Biochemist: The target is the SCP2 sterol-binding domain-containing protein from a Saprospiraceae bacterium: MTVKEFLNNLPNRVEPEALAGKESLFHFEISGEDGGDYTVKIADNQIEVMDGLVGDAKCTVKAKSKNFLKVINGETKAMMAVMMGKVKISNLSEMMEFAKYLGF

The starting minibinder is: SLEEEKVTKVKQASPEFLDAILARSKSKEVKDIAAEMALSMGKAETLAQASDVVNKYISLVVEALKDERVKRLAERLGGSVKRLVKELE

Here is the predicted structure of the unmutated complex.
Amino acid sequence: MTVKEFLNNLPNRVEPEALAGKESLFHFEISGEDGGDYTVKIADNQIEVMDGLVGDAKCTVKAKSKNFLKVINGETKAMMAVMMGKVKISNLSEMMEFAKYLGF
Amino acid sequence: SLEEEKVTKVKQASPEFLDAILARSKSKEVKDIAAEMALSMGKAETLAQASDVVNKYISLVVEALKDERVKRLAERLGGSVKRLVKELE
């Protein structure tokens, strides 16, 4: 499973009702093999995923692809990855509010 | 390097403390303190920086929770960091 495949599947993993009244925008800057820049917008009861860094992010996530995938697949706890500097998050409060919708 | 190894030791010891904090409170204040500690520790590159993070967030959490187990874990973490700093000197 690639980072792109994971992120593009997020809209299919969340029920619209769970997103009611929630609004945010995330940038994912994933380096390394099968990485890339992605935008995840949460608005209008849906998640929209775009290639590239679109708009003004409330939170930016930076990681190497292998470290990102270890967190997503449960091999590494998200808090441990952040503490070790393997995943860099610009607004951790925003991430914590939206973590379950982003697969964390 | 010896300093990089000690910084890694501090970073590896901190998750148990944060897990204990989050196990004892679901308040937004405590969650925010834990998140800020994790972010600050992830940015730490020197032992002095890692020590400052530990000392700052130990104080904030002990004040916020007033829990004896958290206090004892905080004292253990703080003591370990003090020892590592002294070994580097």

Structural biologist: Every structure and binding effect here is a computer prediction, not a measurement.

Biochemist: Tell me whether L22K/A35I in the binder affects how it binds the target.

Structural biologist: It seems to: predicted binding weakens. In the starting binder, Leu22 on helix 1 grazes target Met79, and Ala35 on helix 2 rests against target Leu92. The variant has no reliable placement. A charge beside methionine or extra bulk beside leucine could be responsible. The starting design remains the current lead.

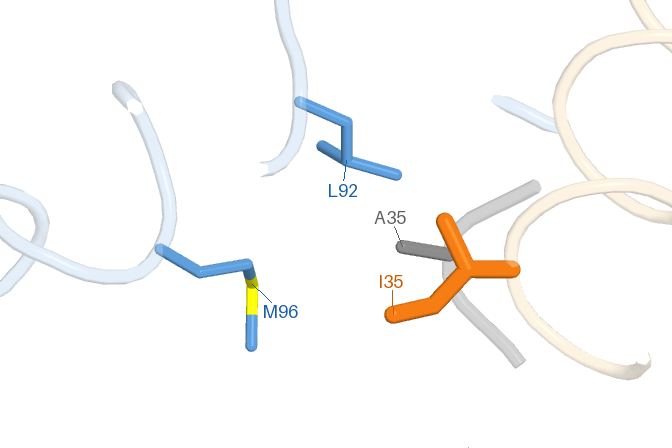
A35I is shown near target Leu92 and Met96, with the old side chain gray, the new one orange and target residues blue. Throughout, dashed lines are the polar contacts of just the one model drawn; only those that persist from model to model count as bonds in the text.

Biochemist: Is it true that T8V/K11Y would leave binding unaffected?

Structural biologist: No, binding is predicted to drop. On binder helix 1, Lys11 lies against target Met84, which Thr8 only brushes. Lysine's flexible hydrocarbon stem may fit there better than a rigid ring, but the variant's position is uncertain and neither mutation is isolated.

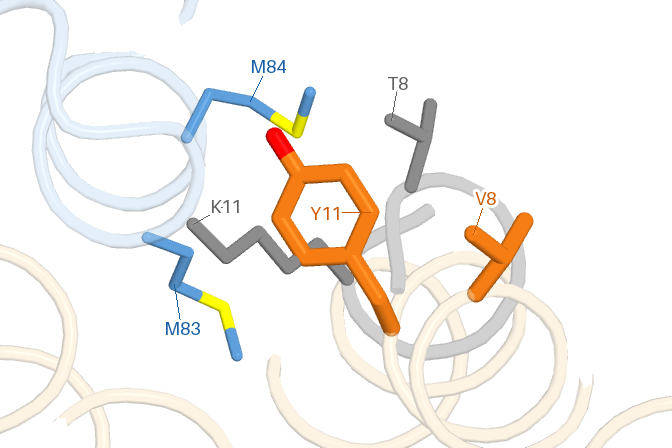
T8V/K11Y is overlaid on the earlier design's pose beside target Met83 and Met84.

Biochemist: Does the S14K/A38G variant bind more tightly than the current lead?

Structural biologist: No, less tightly, by prediction, and without a dependable pose. Binder Ser14 on helix 1 contacts target Met83, while Ala38 on helix 2 lightly touches target Met79, Val82, Met83 and Leu92. Lysine may be too long and polar for this greasy patch, and glycine tends to loosen helices.

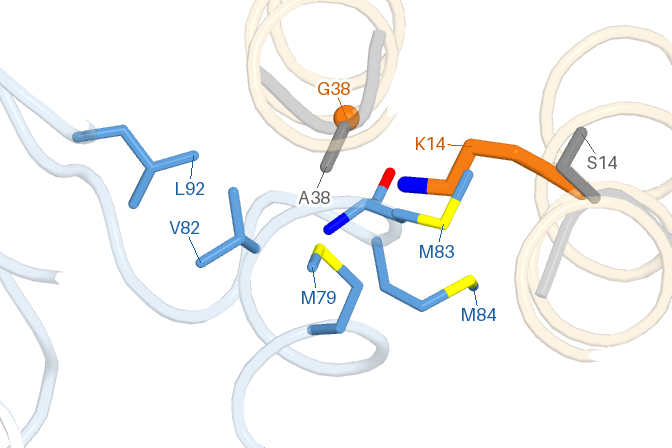
S14K/A38G is laid onto the earlier pose near target Met79, Val82, Met83, Met84 and Leu92.

Biochemist: Explain whether A38R gains or loses affinity compared with the current lead.

Structural biologist: It loses predicted affinity. Binder Ala38 faces hydrophobic target side chains, where a long, charged arginine probably finds neither room nor a partner. No clear binding arrangement emerges.

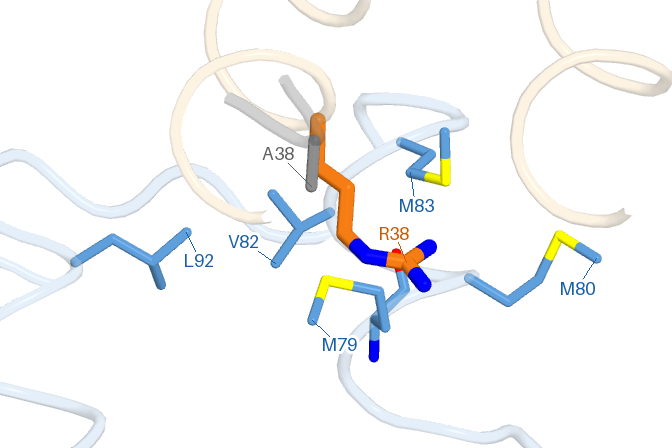
A38R is superimposed on the earlier pose among target Met79, Met80, Val82, Met83 and Leu92.

Biochemist: After M41I/G42A, does binding go down?

Structural biologist: Yes, it is expected to go down. On binder helix 2, Met41 leans on target Met83, and Gly42 skims target Val82, Met83 and Gly85. Branched isoleucine may adapt less well than methionine, but with both changed and no trustworthy pose, the cause stays open.

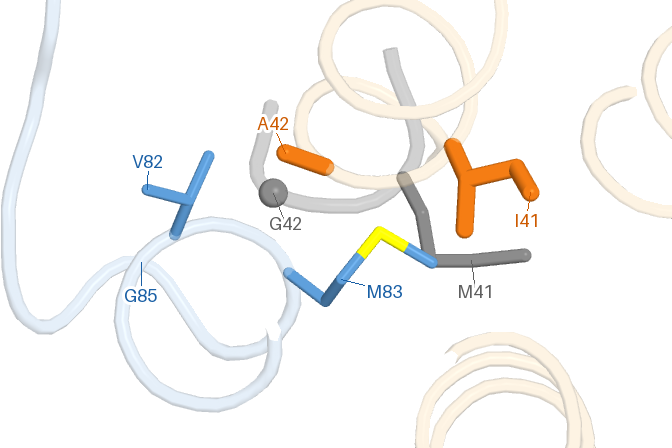
M41I/G42A appears with target Val82, Met83 and Gly85.

Biochemist: Is M41H better, worse or the same for binding?

Structural biologist: Worse, in the prediction. Binder Met41 offers target Met83 a pliable, nonpolar neighbor, and a polar histidine ring is plausibly a poor substitute. The variant cannot be placed with confidence.

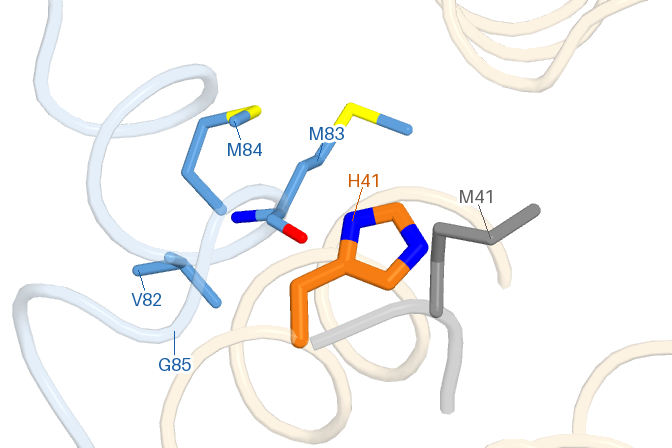
M41H is overlaid on the earlier pose near target Val82, Met83, Met84 and Gly85.

Biochemist: Tell me whether K11L affects binding.

Structural biologist: It seems to: computed binding weakens, and the pose becomes uncertain. Leucine might look a natural replacement for binder Lys11 against target Met84, but hydrophobicity alone is apparently not enough here.

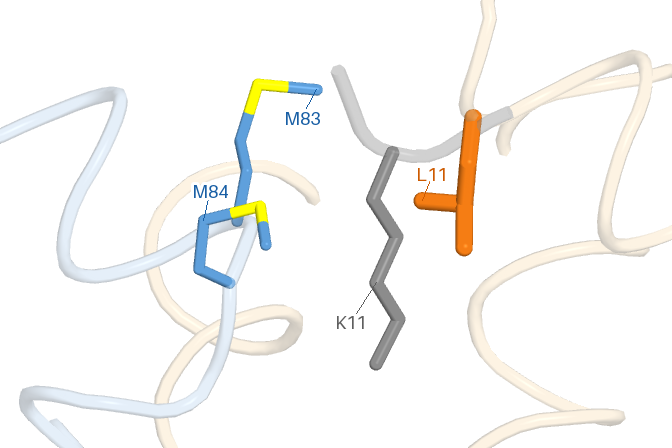
K11L is laid onto the earlier pose beside target Met83 and Met84.

Biochemist: Would S14W/D19S leave binding unaffected?

Structural biologist: No, predicted binding drops, with no settled pose. Binder Asp19 on helix 1 forms a salt bridge with Lys77 in a target loop, which neutral serine cannot keep. Tryptophan may also crowd the spot where binder Ser14 meets target Met83.

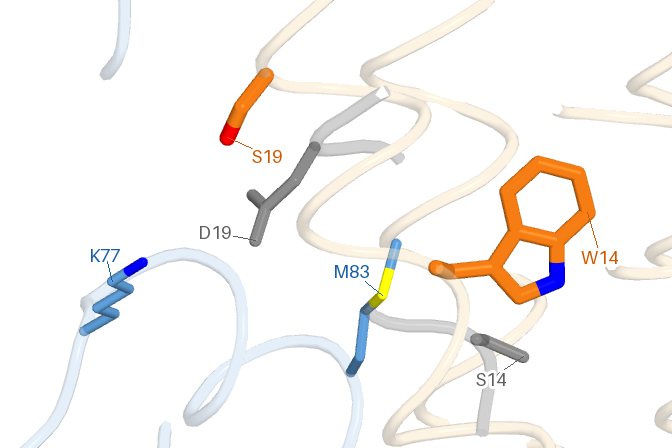
S14W/D19S is shown with target Lys77 and Met83.

Biochemist: Does K11L/P15V bind more tightly than the current lead?

Structural biologist: No, about as tightly, as modelled. Binder position 11 switches from target Met84 to Met83. On helix 1, Val15 keeps proline's contacts with target Met80 and Met83 and adds Met79. Binder Gln12 moves from target Met84 to Met80, while binder Ser14 and Leu18 lose target Met83 and Met79, respectively. Since K11L alone fares worse, P15V appears to compensate, but neither is carried forward.

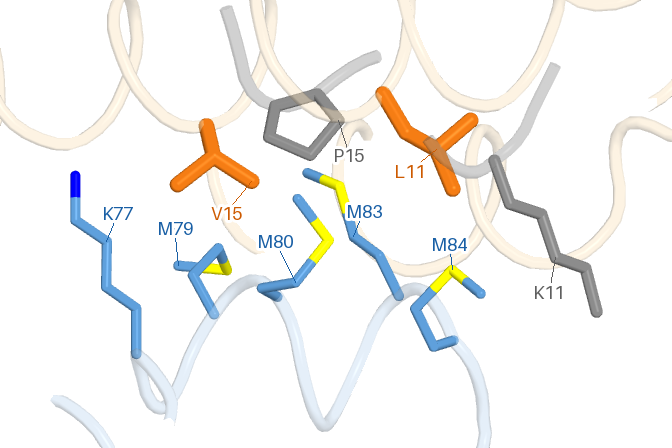
K11L/P15V appears with target Lys77, Met79, Met80, Met83 and Met84.

Biochemist: Does L18A gain or lose affinity?

Structural biologist: It gains a great deal of predicted affinity. On binder helix 1, Leu18 contacts target Met79 and Met83, whereas alanine keeps only Met79. Yet binder Pro15 and Asp19 now reach target Met79, and binder Met37 reaches target Met83. My inference is that leucine props the surfaces apart, and a smaller residue lets its neighbors settle in. This design becomes the current lead.

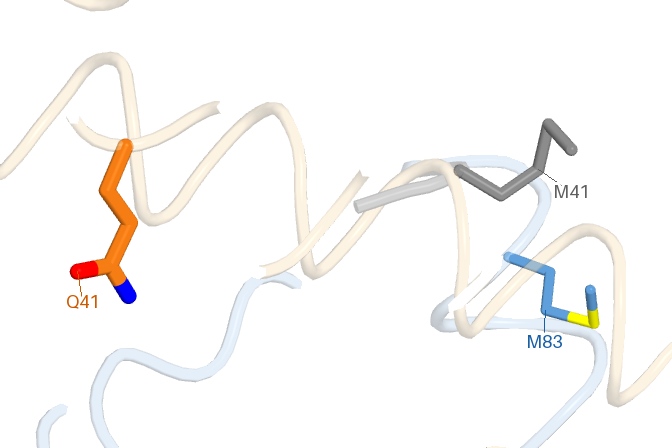
L18A is shown beside target Met79 and Met83.

Biochemist: After adding A23E/G42A, does binding go down?

Structural biologist: No, predicted binding goes up instead. Binder Ala42 sits against target Met83, where glycine makes only glancing contact, although binder Asp19 and Met37 lose their newly gained contacts. Position 23 on helix 1 has no steady target partner before or after. The methyl group at 42 could improve packing and steady helix 2, but Glu23 may contribute indirectly, and G42A fares worse in the earlier pairing with M41I. Both mutations join the current lead.

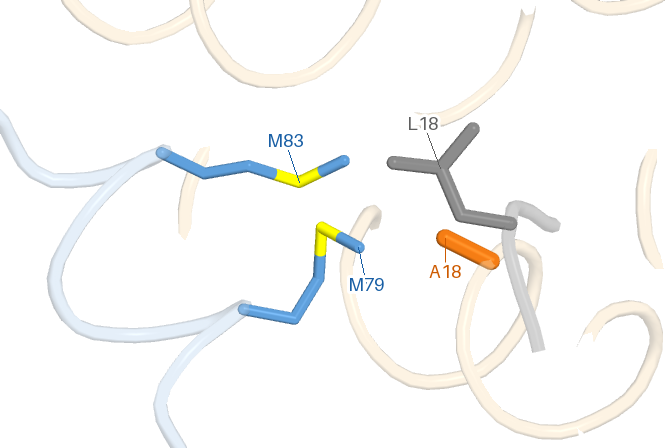
G42A appears with target Val82, Met83 and Gly85.

Biochemist: Is K11R/A38G better, worse or the same as that lead?

Structural biologist: Far worse, by prediction, with no credible pose. In the current lead, binder Ala38 nestles against target Met79 and Met83, and glycine removes the methyl group involved. Arginine may also disturb the contact between binder position 11 and target Met84.

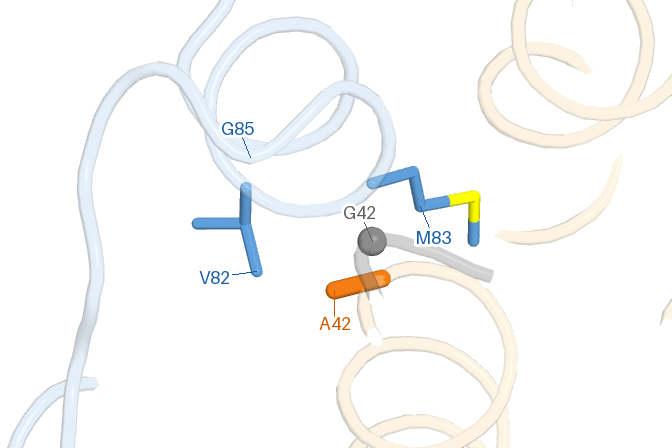
A38G is overlaid on the earlier pose among target Met79, Val82, Met83 and Leu92.

Biochemist: Tell me whether K31L/A38G affects binding.

Structural biologist: It seems to: modelled binding weakens sharply, and the placement is again unreliable. Binder Lys31 on helix 2 only brushes target Met96, while Ala38 supports target Met79 and Met83. The repeated losses with A38G suggest that the alanine matters, though that mutation never appears alone.

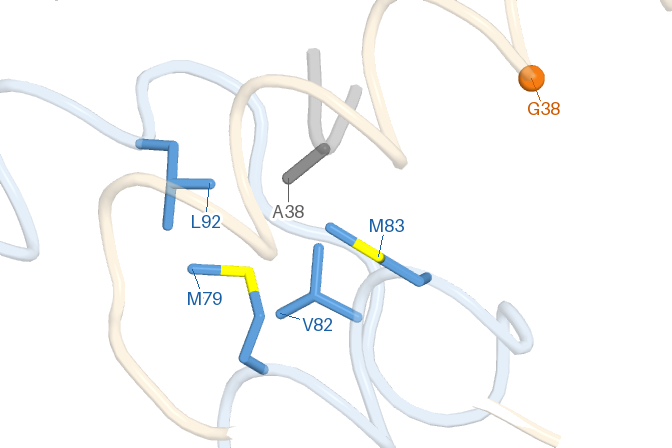
A38G is shown with target Met79, Val82, Met83 and Leu92.

Biochemist: Is it true that Q12M/K31L would leave binding unaffected?

Structural biologist: No, it is predicted to drop steeply. Binder position 12 trades target Met84 for Met80. Binder Leu31 engages target Ser93 and Met96, and binder Leu22 also reaches Met96, but binder Ala38 loses target Met79. The new contacts at the edge may draw the binder out of its central fit.

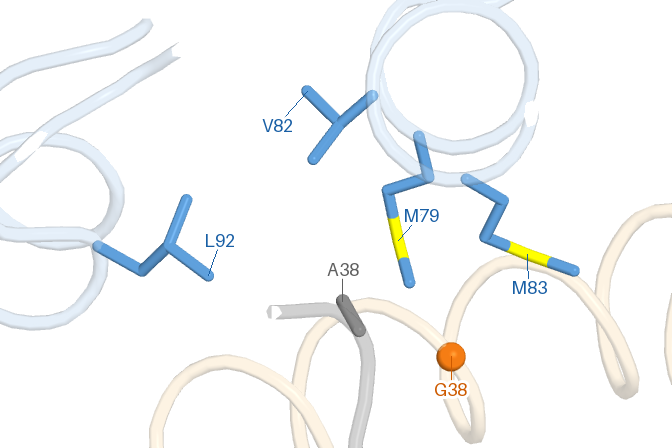
K31L appears beside target Ser93, Met96 and Glu97.

Biochemist: Does Q12M/M37F bind more tightly than the current lead?

Structural biologist: Yes, more tightly, as computed. Here binder Met12 keeps glutamine's partner, target Met84, and offers it a less polar surface. On helix 2, binder Phe37 meets target Met83, where Met37 has no steady contact, and binder Ala35 gains target Ser93. Aromatic rings often pair well with methionine, but either mutation could supply the gain. Both enter the current lead.

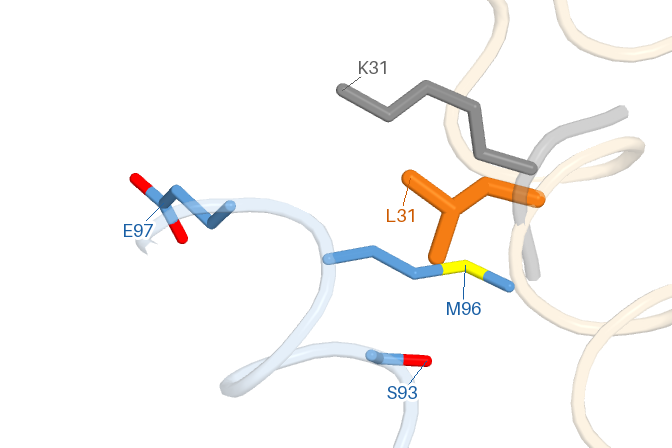
Q12M is shown with target Met80 and Met84.

Biochemist: Explain whether M12E/K31L gains or loses affinity.

Structural biologist: It loses a lot of predicted affinity. Binder Met12 rests on target Met84, whereas glutamate only skims Met80 and Met84, plausibly because its charge suits them poorly. Binder position 31 goes from grazing target Met96 to lying against Met96 and Glu97. Either mutation could cause the loss, and neither is kept.

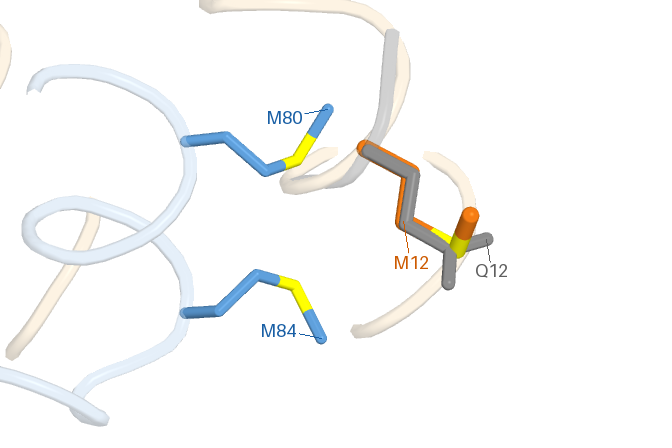
K31L appears near target Met96 and Glu97.

Biochemist: How does that leucine compare with the other designs carrying it?

Structural biologist: All are predicted to be far worse, even where the leucine makes new contacts.

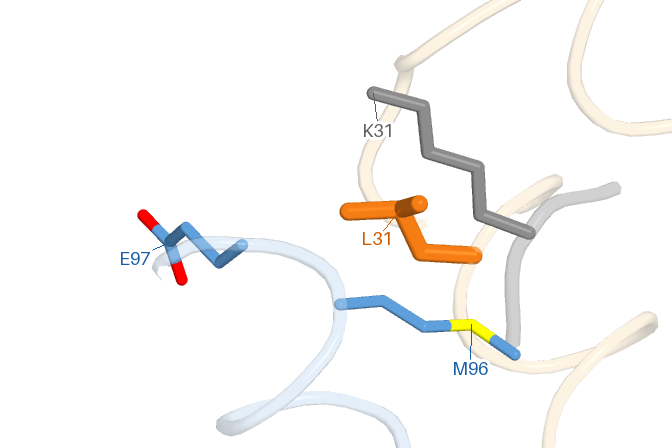
K31L is shown with target Met96 and Glu97.

Biochemist: Which design is best overall?

Structural biologist: The one carrying Q12M/L18A/A23E/M37F/G42A. It has a confidently modelled interface and is predicted to bind far better than the start: SLEEEKVTKVKMASPEFADAILERSKSKEVKDIAAEFALSMAKAETLAQASDVVNKYISLVVEALKDERVKRLAERLGGSVKRLVKELE

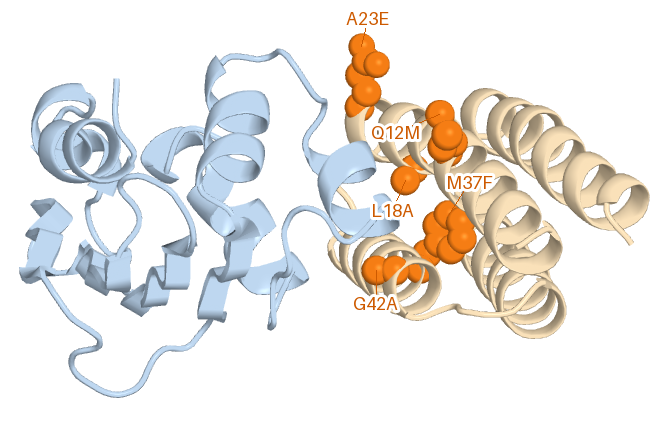
The whole final complex shows the target in pale blue and the binder in pale orange, with side chains that differ from the start as orange spheres.

Biochemist: What does this target want from a binder?

Structural biologist: The predictions favor a close, mostly nonpolar fit around target Met79, Met80, Met83 and Met84. Compact binder residues Ser14, Pro15, Ala18, Ala38 and Ala42 appear to make room for those methionines, with the clearest evidence at position 18. Larger ones flank them: binder Phe37 and Met41 against target Met83, and flexible Lys11 and Met12 against target Met84. Further along, binder Ala35 and Leu39 cover target Leu92, and binder Asp32 hydrogen-bonds to target Ser93.

They disfavor leucine at binder position 18, arginine at 38, histidine at 41 and leucine alone at 11. Paired mutations also caution against glycine at 38, bulk at 14, glutamate at 12 and leucine at 31. Fitting the central methionines seems to matter more than adding contacts at the edge.